# An antibody Fv against a TrmB N-terminal domain-containing protein

The target is a transcription regulator TrmB N-terminal domain-containing protein from Candidatus Marsarchaeota, possibly a single domain of it: MKRDITKPNATCLDLLCYLYSLTQLDLEVLLALLKRQGATLDELALVVKRDRTTVFRSLQKLVSAGLCHKEAVGRREGGYYHVYSAASKDRIKTLCETRIDEITNRLKKLVQNLDSELESFTR

The starting antibody Fv is: VH: QVQLVQSGAEVKKPGASVKVSCKAFGYTFTVWNIHWVRQAPGQGLEWVGWIGPRNGNTRYAQKFQGRVTMTRDTSISTAYMELSRLRSDDTAVYYCAREEFSGFGWALAYWGQGTMVTVSS VL: DIQMTQSPSSVSASVGDRVTIACQASQSIYIFLNWYQQRPGKAPQLLIYKISSLQSGVPSRFSGSGSGTDFTLTINSLQPEDFATYYCQQSFSEPLTFGGGTKLEIK

Predicted complex (target, then binder):
């Protein structure tokens, strides 16, 4: 659900939801990782009480945004599994600053075309 | 059913160490941090720290830094807290507790029965 | 460290009464406020998490409210089994800290 970041009681969590279009589950997964510093998919599914497939989609979204990363960890008997971790707080801040610039530039481009687009609808 | 069962009461002299165990039942031991909280007789609750069972990571309240060591044995789903250089004001009931996450909230949802540690000469 | 201040330190009330217990944090703890009940000689039990959410098995006569720094636990229609000490606790930052407790005595 999108949040109104312009409200006076907006929080850092509201900012993250706005910038990255996060669902409530995405936020729960990110917050769980910030507190735990590393978890497997199975652990996260148990923590947030959702099925593996749904949590995996949230993790893919968070990793794609750079808000989380994964590390392959070798098994003693061969093979591997993934451990997911939240990005550092400093890294998340930098990512948000970059994302704000991206959105600002896109909004400015839309405004630059506003008069011609409005004219096309009044025809 | 989640259950935490702690080791029995201990009587120690000043300067000694104590190691309290906390055996977990009814859930996947490696998923949830185990916290330790103590309560001196007639007093409130004081957080000591936590251990993450999968990787053994720990956090200690600064008051206990240098005197407390938390460990675990994942093969028997057991967490341990060892407190060294005991003083009389370490006399307390020591609880282990498992954290829970629900709707963005972290809380200590399940508690052991407590272990009384008495430090006296 | 975040200090948690509870009031009153004790209260005497009758079965059927409504009781309120206040808890104040030394800085905003947002939503990260929990309440515990401790009966004499027993371990604490989680009562309410995230300000107002009842833990499973907790009767609906218990409720929590508040925001930011000021929080309240309310017991409607007090029962004999509610004789206990109640603690608020913040889970916003480490170290986790508890209020000093409120002992509820039932006449």

The prefixes H: and L: mark the antibody's heavy and light chains, and unprefixed residues belong to the target. Numbering is sequential along each chain. All structures and outcomes are computed predictions, and none is confirmed by experiment.

The site is largely helical. H:Phe101, H:Phe104 and H:Trp106 of CDR-H3 cover a surface that includes Leu27, Glu28, Leu31, Ala32 and Val47, while H:Val31 and H:Trp32 of CDR-H1 meet Glu43, Leu46 and Val47. Salt bridges join H:Arg54 to Glu43 and H:Glu100 to Lys49. Each round modifies the template, the best design so far, and is compared with it.

## The heavy-chain loops around Glu43 and Val47

In round 1, H:R54G/H:G56E ranks far lower than the starting design. H:Arg54 pairs with Glu43 and hydrogen-bonds to the Gly38 backbone, whereas H:Gly56 has no stable contact. The variant has no reliable pose, but removing a positive charge and adding a negative one near Glu43 is plausibly unfavorable.

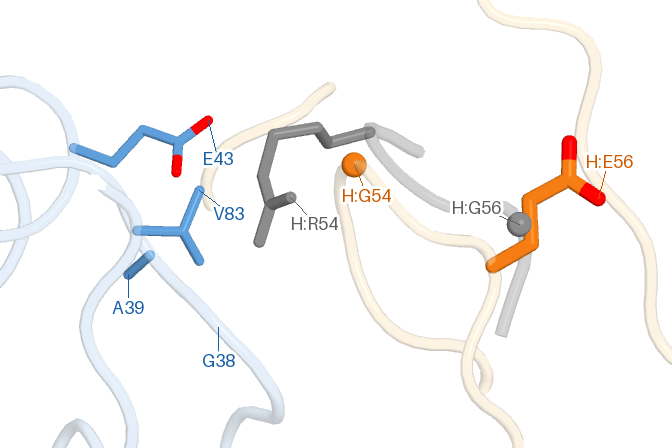
H:R54G/H:G56E near Gly38 and Glu43, with old side chains in gray, new ones in orange and target residues in blue. Throughout, dashed lines are the polar contacts of just the one model drawn; the text follows the consensus of the predictions, so the two can differ.

With H:N33E/H:R54Q/H:F101V in round 2, predicted affinity decreases sharply. In the template, H:Asn33 only grazes Arg36, while H:Phe101 lies against Glu28, Leu31, Val47 and Val48. The new contacts are uncertain. Valine probably cannot span the ring's patch, and glutamine cannot form the Glu43 salt bridge.

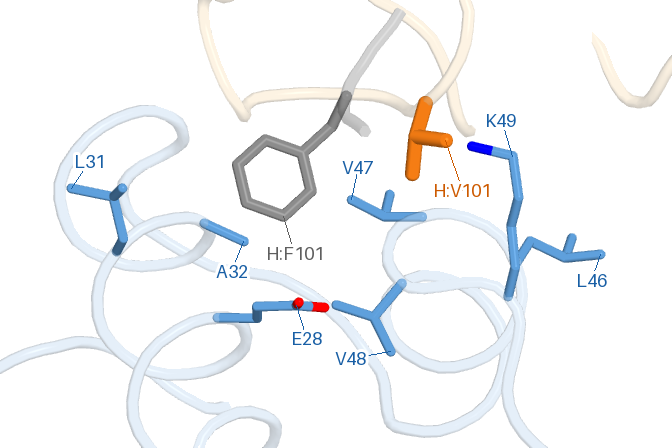
H:F101V laid onto the template's pose, beside Glu28, Leu31, Val47 and Val48.

Round 3, H:T28R/H:V31F/H:F101I, is much less likely to bind, by the model, and cannot be placed with confidence. H:Thr28 lies at the edge of Leu46, and H:Val31 fits against Glu43 and Leu46. Larger side chains may crowd this spot, while isoleucine may cover less surface than H:Phe101.

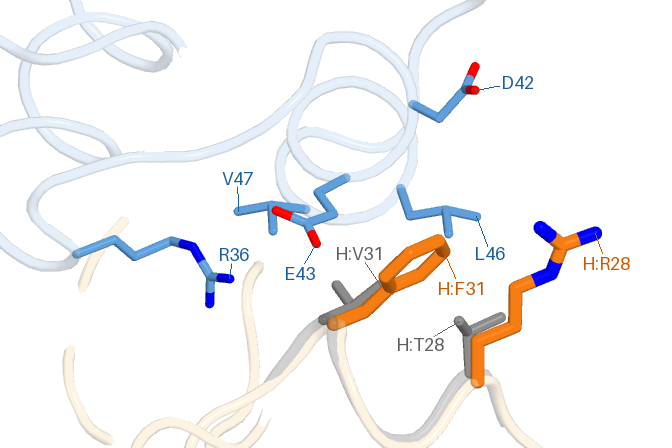
H:V31F and H:T28R superposed on the template's pose, near Arg36, Glu43 and Leu46.

## Arg36 and the flanking salt bridges

Round 4 introduces H:W50S/H:E99D, which ranks higher and becomes the template. H:Glu99 only brushes Arg36, and neither its replacement nor either residue at H:50 holds a steady contact. Elsewhere, H:Thr30 gains hydrogen bonds to Arg36 and Glu43, H:Asn33 bonds to the Lys35 backbone, and H:Arg54 loses its bond to Gly38. The benefit may therefore come indirectly, through a shift of the loops.

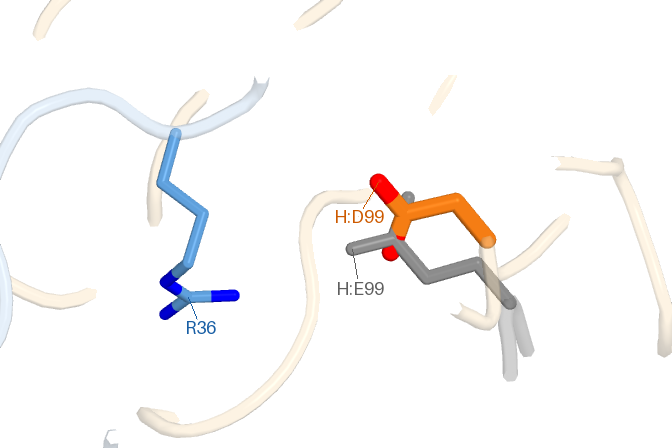
H:E99D beside Arg36.

Predicted affinity decreases with H:R54S/H:T58V/H:E100N in round 5. H:Thr58 has no regular partner on the target, but the other substitutions remove the charges that pair with Glu43 and Lys49. Losing these salt bridges is a likely cause, although the variant's pose is unresolved.

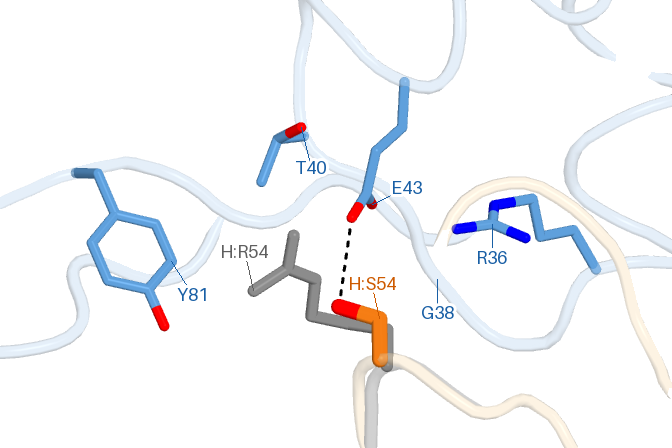
H:R54S with Gly38, Thr40 and Glu43.

## Packing along the helices

In round 6, H:V31W/H:N33E/H:G103Y ranks far lower. The template has compact H:Val31 against Glu43 and Leu46, H:Asn33 bonded to the Lys35 backbone, and H:Gly103 just reaching Glu28. No dependable pose emerges, perhaps because the large aromatic rings lack room.

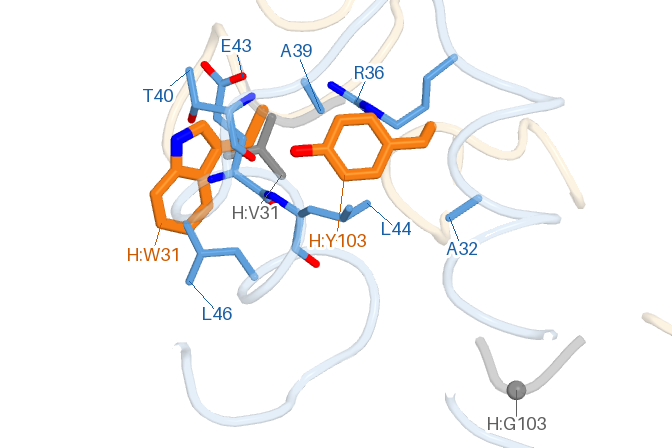
H:V31W and H:G103Y laid onto the template's pose, among Ala32, Arg36, Glu43 and Leu46.

Round 7 combines H:V31K/L:Y30W/L:F32I, and predicted affinity decreases greatly. A long, charged lysine replaces the valine against Leu46, and a larger ring replaces L:Tyr30 against Thr11. L:Phe32 has no persistent contact to lose. Disturbed packing is plausible, but the new arrangement is too uncertain to implicate either chain.

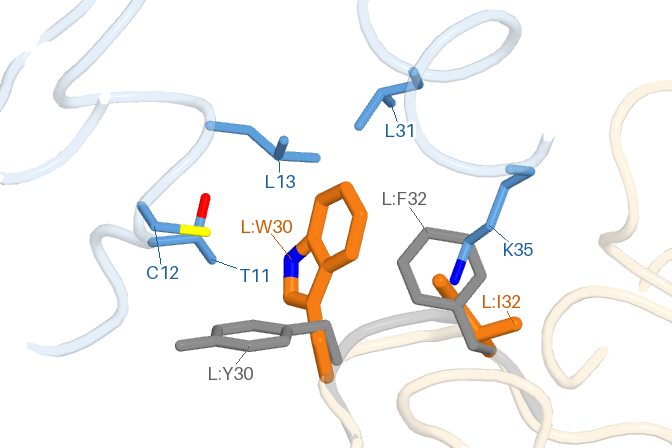
L:Y30W and L:F32I overlaid on the template's pose, near Thr11, Leu13 and Lys35.

H:R54E/H:F101A/H:F104L, in round 8, is far less likely to bind, by the model. It reverses the charge facing Glu43, strips the ring from Ala32 and Val47, and shrinks the side chain on Gln24, Leu27 and Glu28. Without a trustworthy pose, repulsion and lost packing remain inferences.

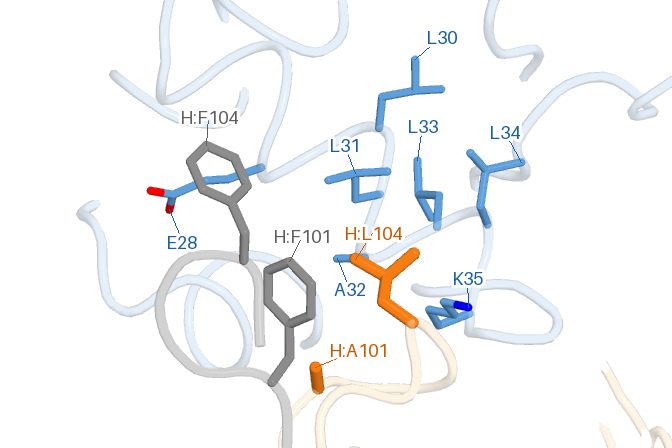
H:F104L and H:F101A laid onto the template's pose, along Glu28, Leu31 and Ala32.

Round 9, H:R54N/H:G103Y, ranks much lower and has no well-defined pose. Asparagine lacks the reach and charge that arginine offers Glu43, and tyrosine may crowd the loop where glycine skims Glu28.

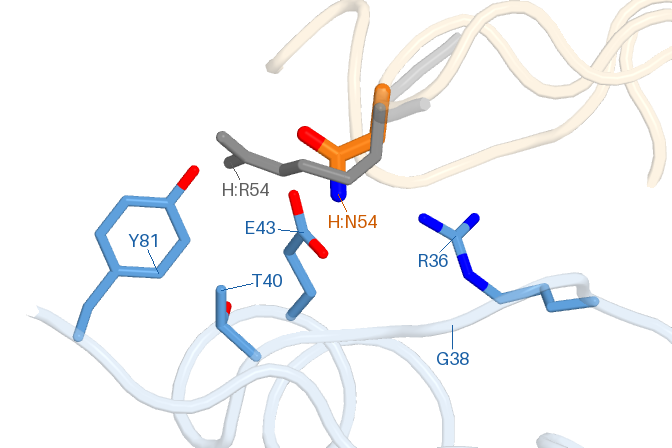
H:R54N near Gly38, Thr40 and Glu43.

For H:E100D/H:F101M/L:S91D in round 10, predicted affinity decreases steeply. The shorter acid at H:100 may reach Lys49 poorly, and flexible methionine may not match the ring on Ala32 and Val47. L:Ser91 bonds to Lys35 through its backbone, which aspartate could also do, but the variant's contacts cannot be assigned.

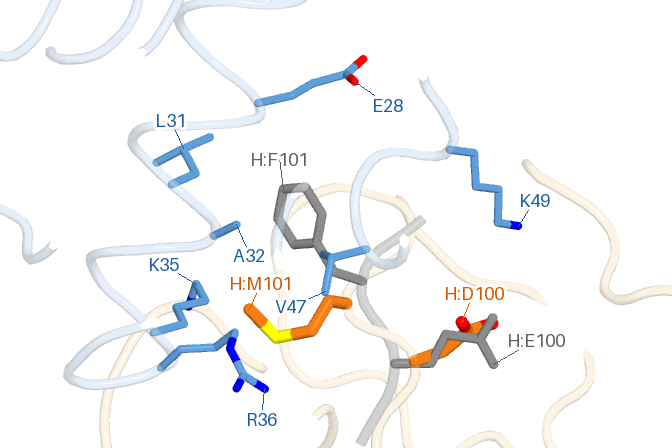
H:F101M and H:E100D with Leu31, Ala32, Val47 and Lys49.

## CDR-H2 and the light-chain edge

Round 11 makes H:S50W/H:G52H/H:F104L, which ranks higher and is carried forward. The restored H:Trp50 still has no steady contact, but H:His52 rests against Arg36, where glycine offered nothing. H:Leu104 keeps Leu27 and Glu28 and trades Gln24 for Leu31, a suitable aliphatic partner. H:Trp32 gains Leu46, while the hydrogen bonds from H:Thr30 and H:Asn33 disappear. The added packing may outweigh those losses.

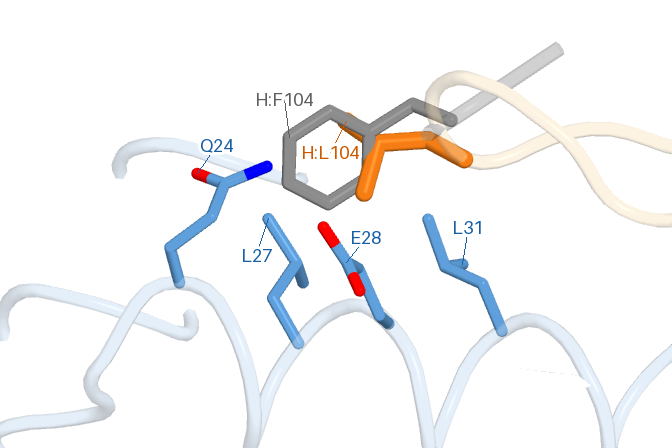
H:F104L beside Gln24, Leu27, Glu28 and Leu31.

With L:I31F/L:S91D in round 12, predicted affinity increases, and the variant becomes the template. L:Ile31 scarcely reaches Leu13, whereas the larger phenylalanine settles against it. L:Asp91 retains the backbone hydrogen bond to Lys35. The new hydrophobic contact is a plausible contributor, though neither substitution is tested alone.

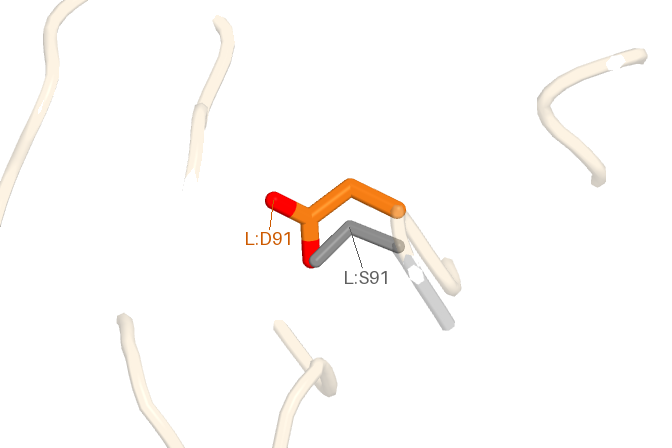
L:S91D, with no target residue near enough to be drawn.

In round 13, H:H35Q/H:R54S ranks far lower. In this template H:Arg54 bonds to the Gly38 backbone, lies along Thr40 and Glu43, and forms the salt bridge. Serine keeps only a glancing contact with Glu43. H:Gln35 also loses the histidine's marginal contact with Arg36, although the arginine appears the greater loss.

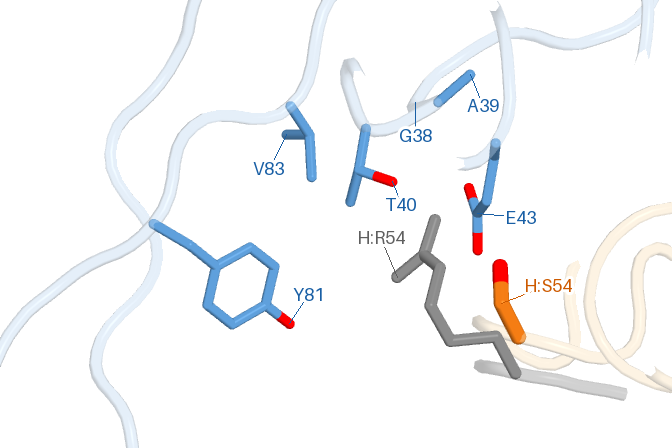
H:R54S among Gly38, Ala39, Thr40 and Glu43.

Round 14, H:H52Y/H:R54H, is less likely to bind, by the model. H:His52 now only grazes Glu43, whereas tyrosine hydrogen-bonds to it and leans on Arg36. H:His54 also touches and hydrogen-bonds to Glu43, and H:Asn33 gains a bond to Arg36. These additions apparently do not repay the loss of arginine's salt bridge and its contacts with Gly38 and Thr40.

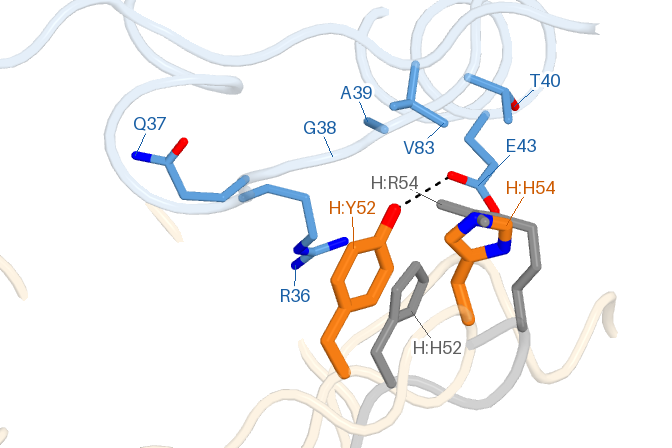
H:R54H and H:H52Y near Arg36, Gly38, Thr40 and Glu43.

## The whole interface

The best design is the round 12 variant, which ranks far higher than the start and has a moderately confident predicted interface. It carries H:G52H/H:E99D/H:F104L/L:I31F/L:S91D: VH: QVQLVQSGAEVKKPGASVKVSCKAFGYTFTVWNIHWVRQAPGQGLEWVGWIHPRNGNTRYAQKFQGRVTMTRDTSISTAYMELSRLRSDDTAVYYCARDEFSGLGWALAYWGQGTMVTVSS VL: DIQMTQSPSSVSASVGDRVTIACQASQSIYFFLNWYQQRPGKAPQLLIYKISSLQSGVPSRFSGSGSGTDFTLTINSLQPEDFATYYCQQDFSEPLTFGGGTKLEIK

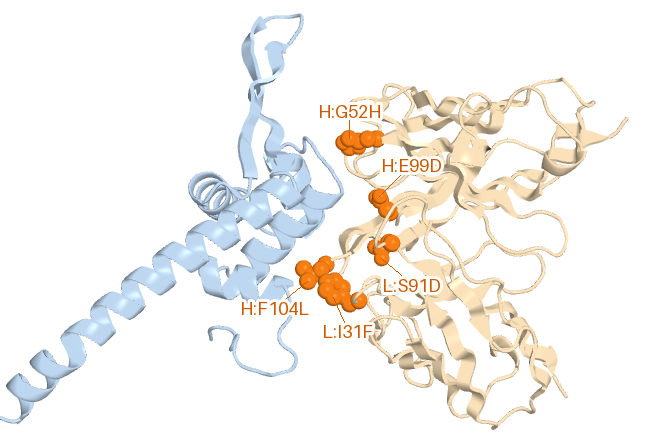
The final complex, with the target in pale blue, the binder in pale orange and side chains that differ from the start as orange spheres.

The predictions favor a hydrophobic center bordered by complementary charges. Aromatic H:Phe101, H:Trp106 and H:Trp32 cover Leu31, Ala32, Leu46 and Val47. Leucine suffices at H:104, compact valine suits H:31, and phenylalanine at L:31 reaches Leu13. Around them, H:Arg54 pairs with Glu43, H:Glu100 with Lys49 and, in the final complex, H:Asp99 with Arg36, while the CDR-L3 backbone holds Lys35.

The predictions argue against replacing H:Arg54, H:Glu100 or H:Phe101, adding bulk at H:31 or H:103, or placing glutamate at H:33. Every variant with such a change ranks lower, though always in company with other substitutions. The most repeatedly supported preference is for a long, positively charged side chain facing Glu43.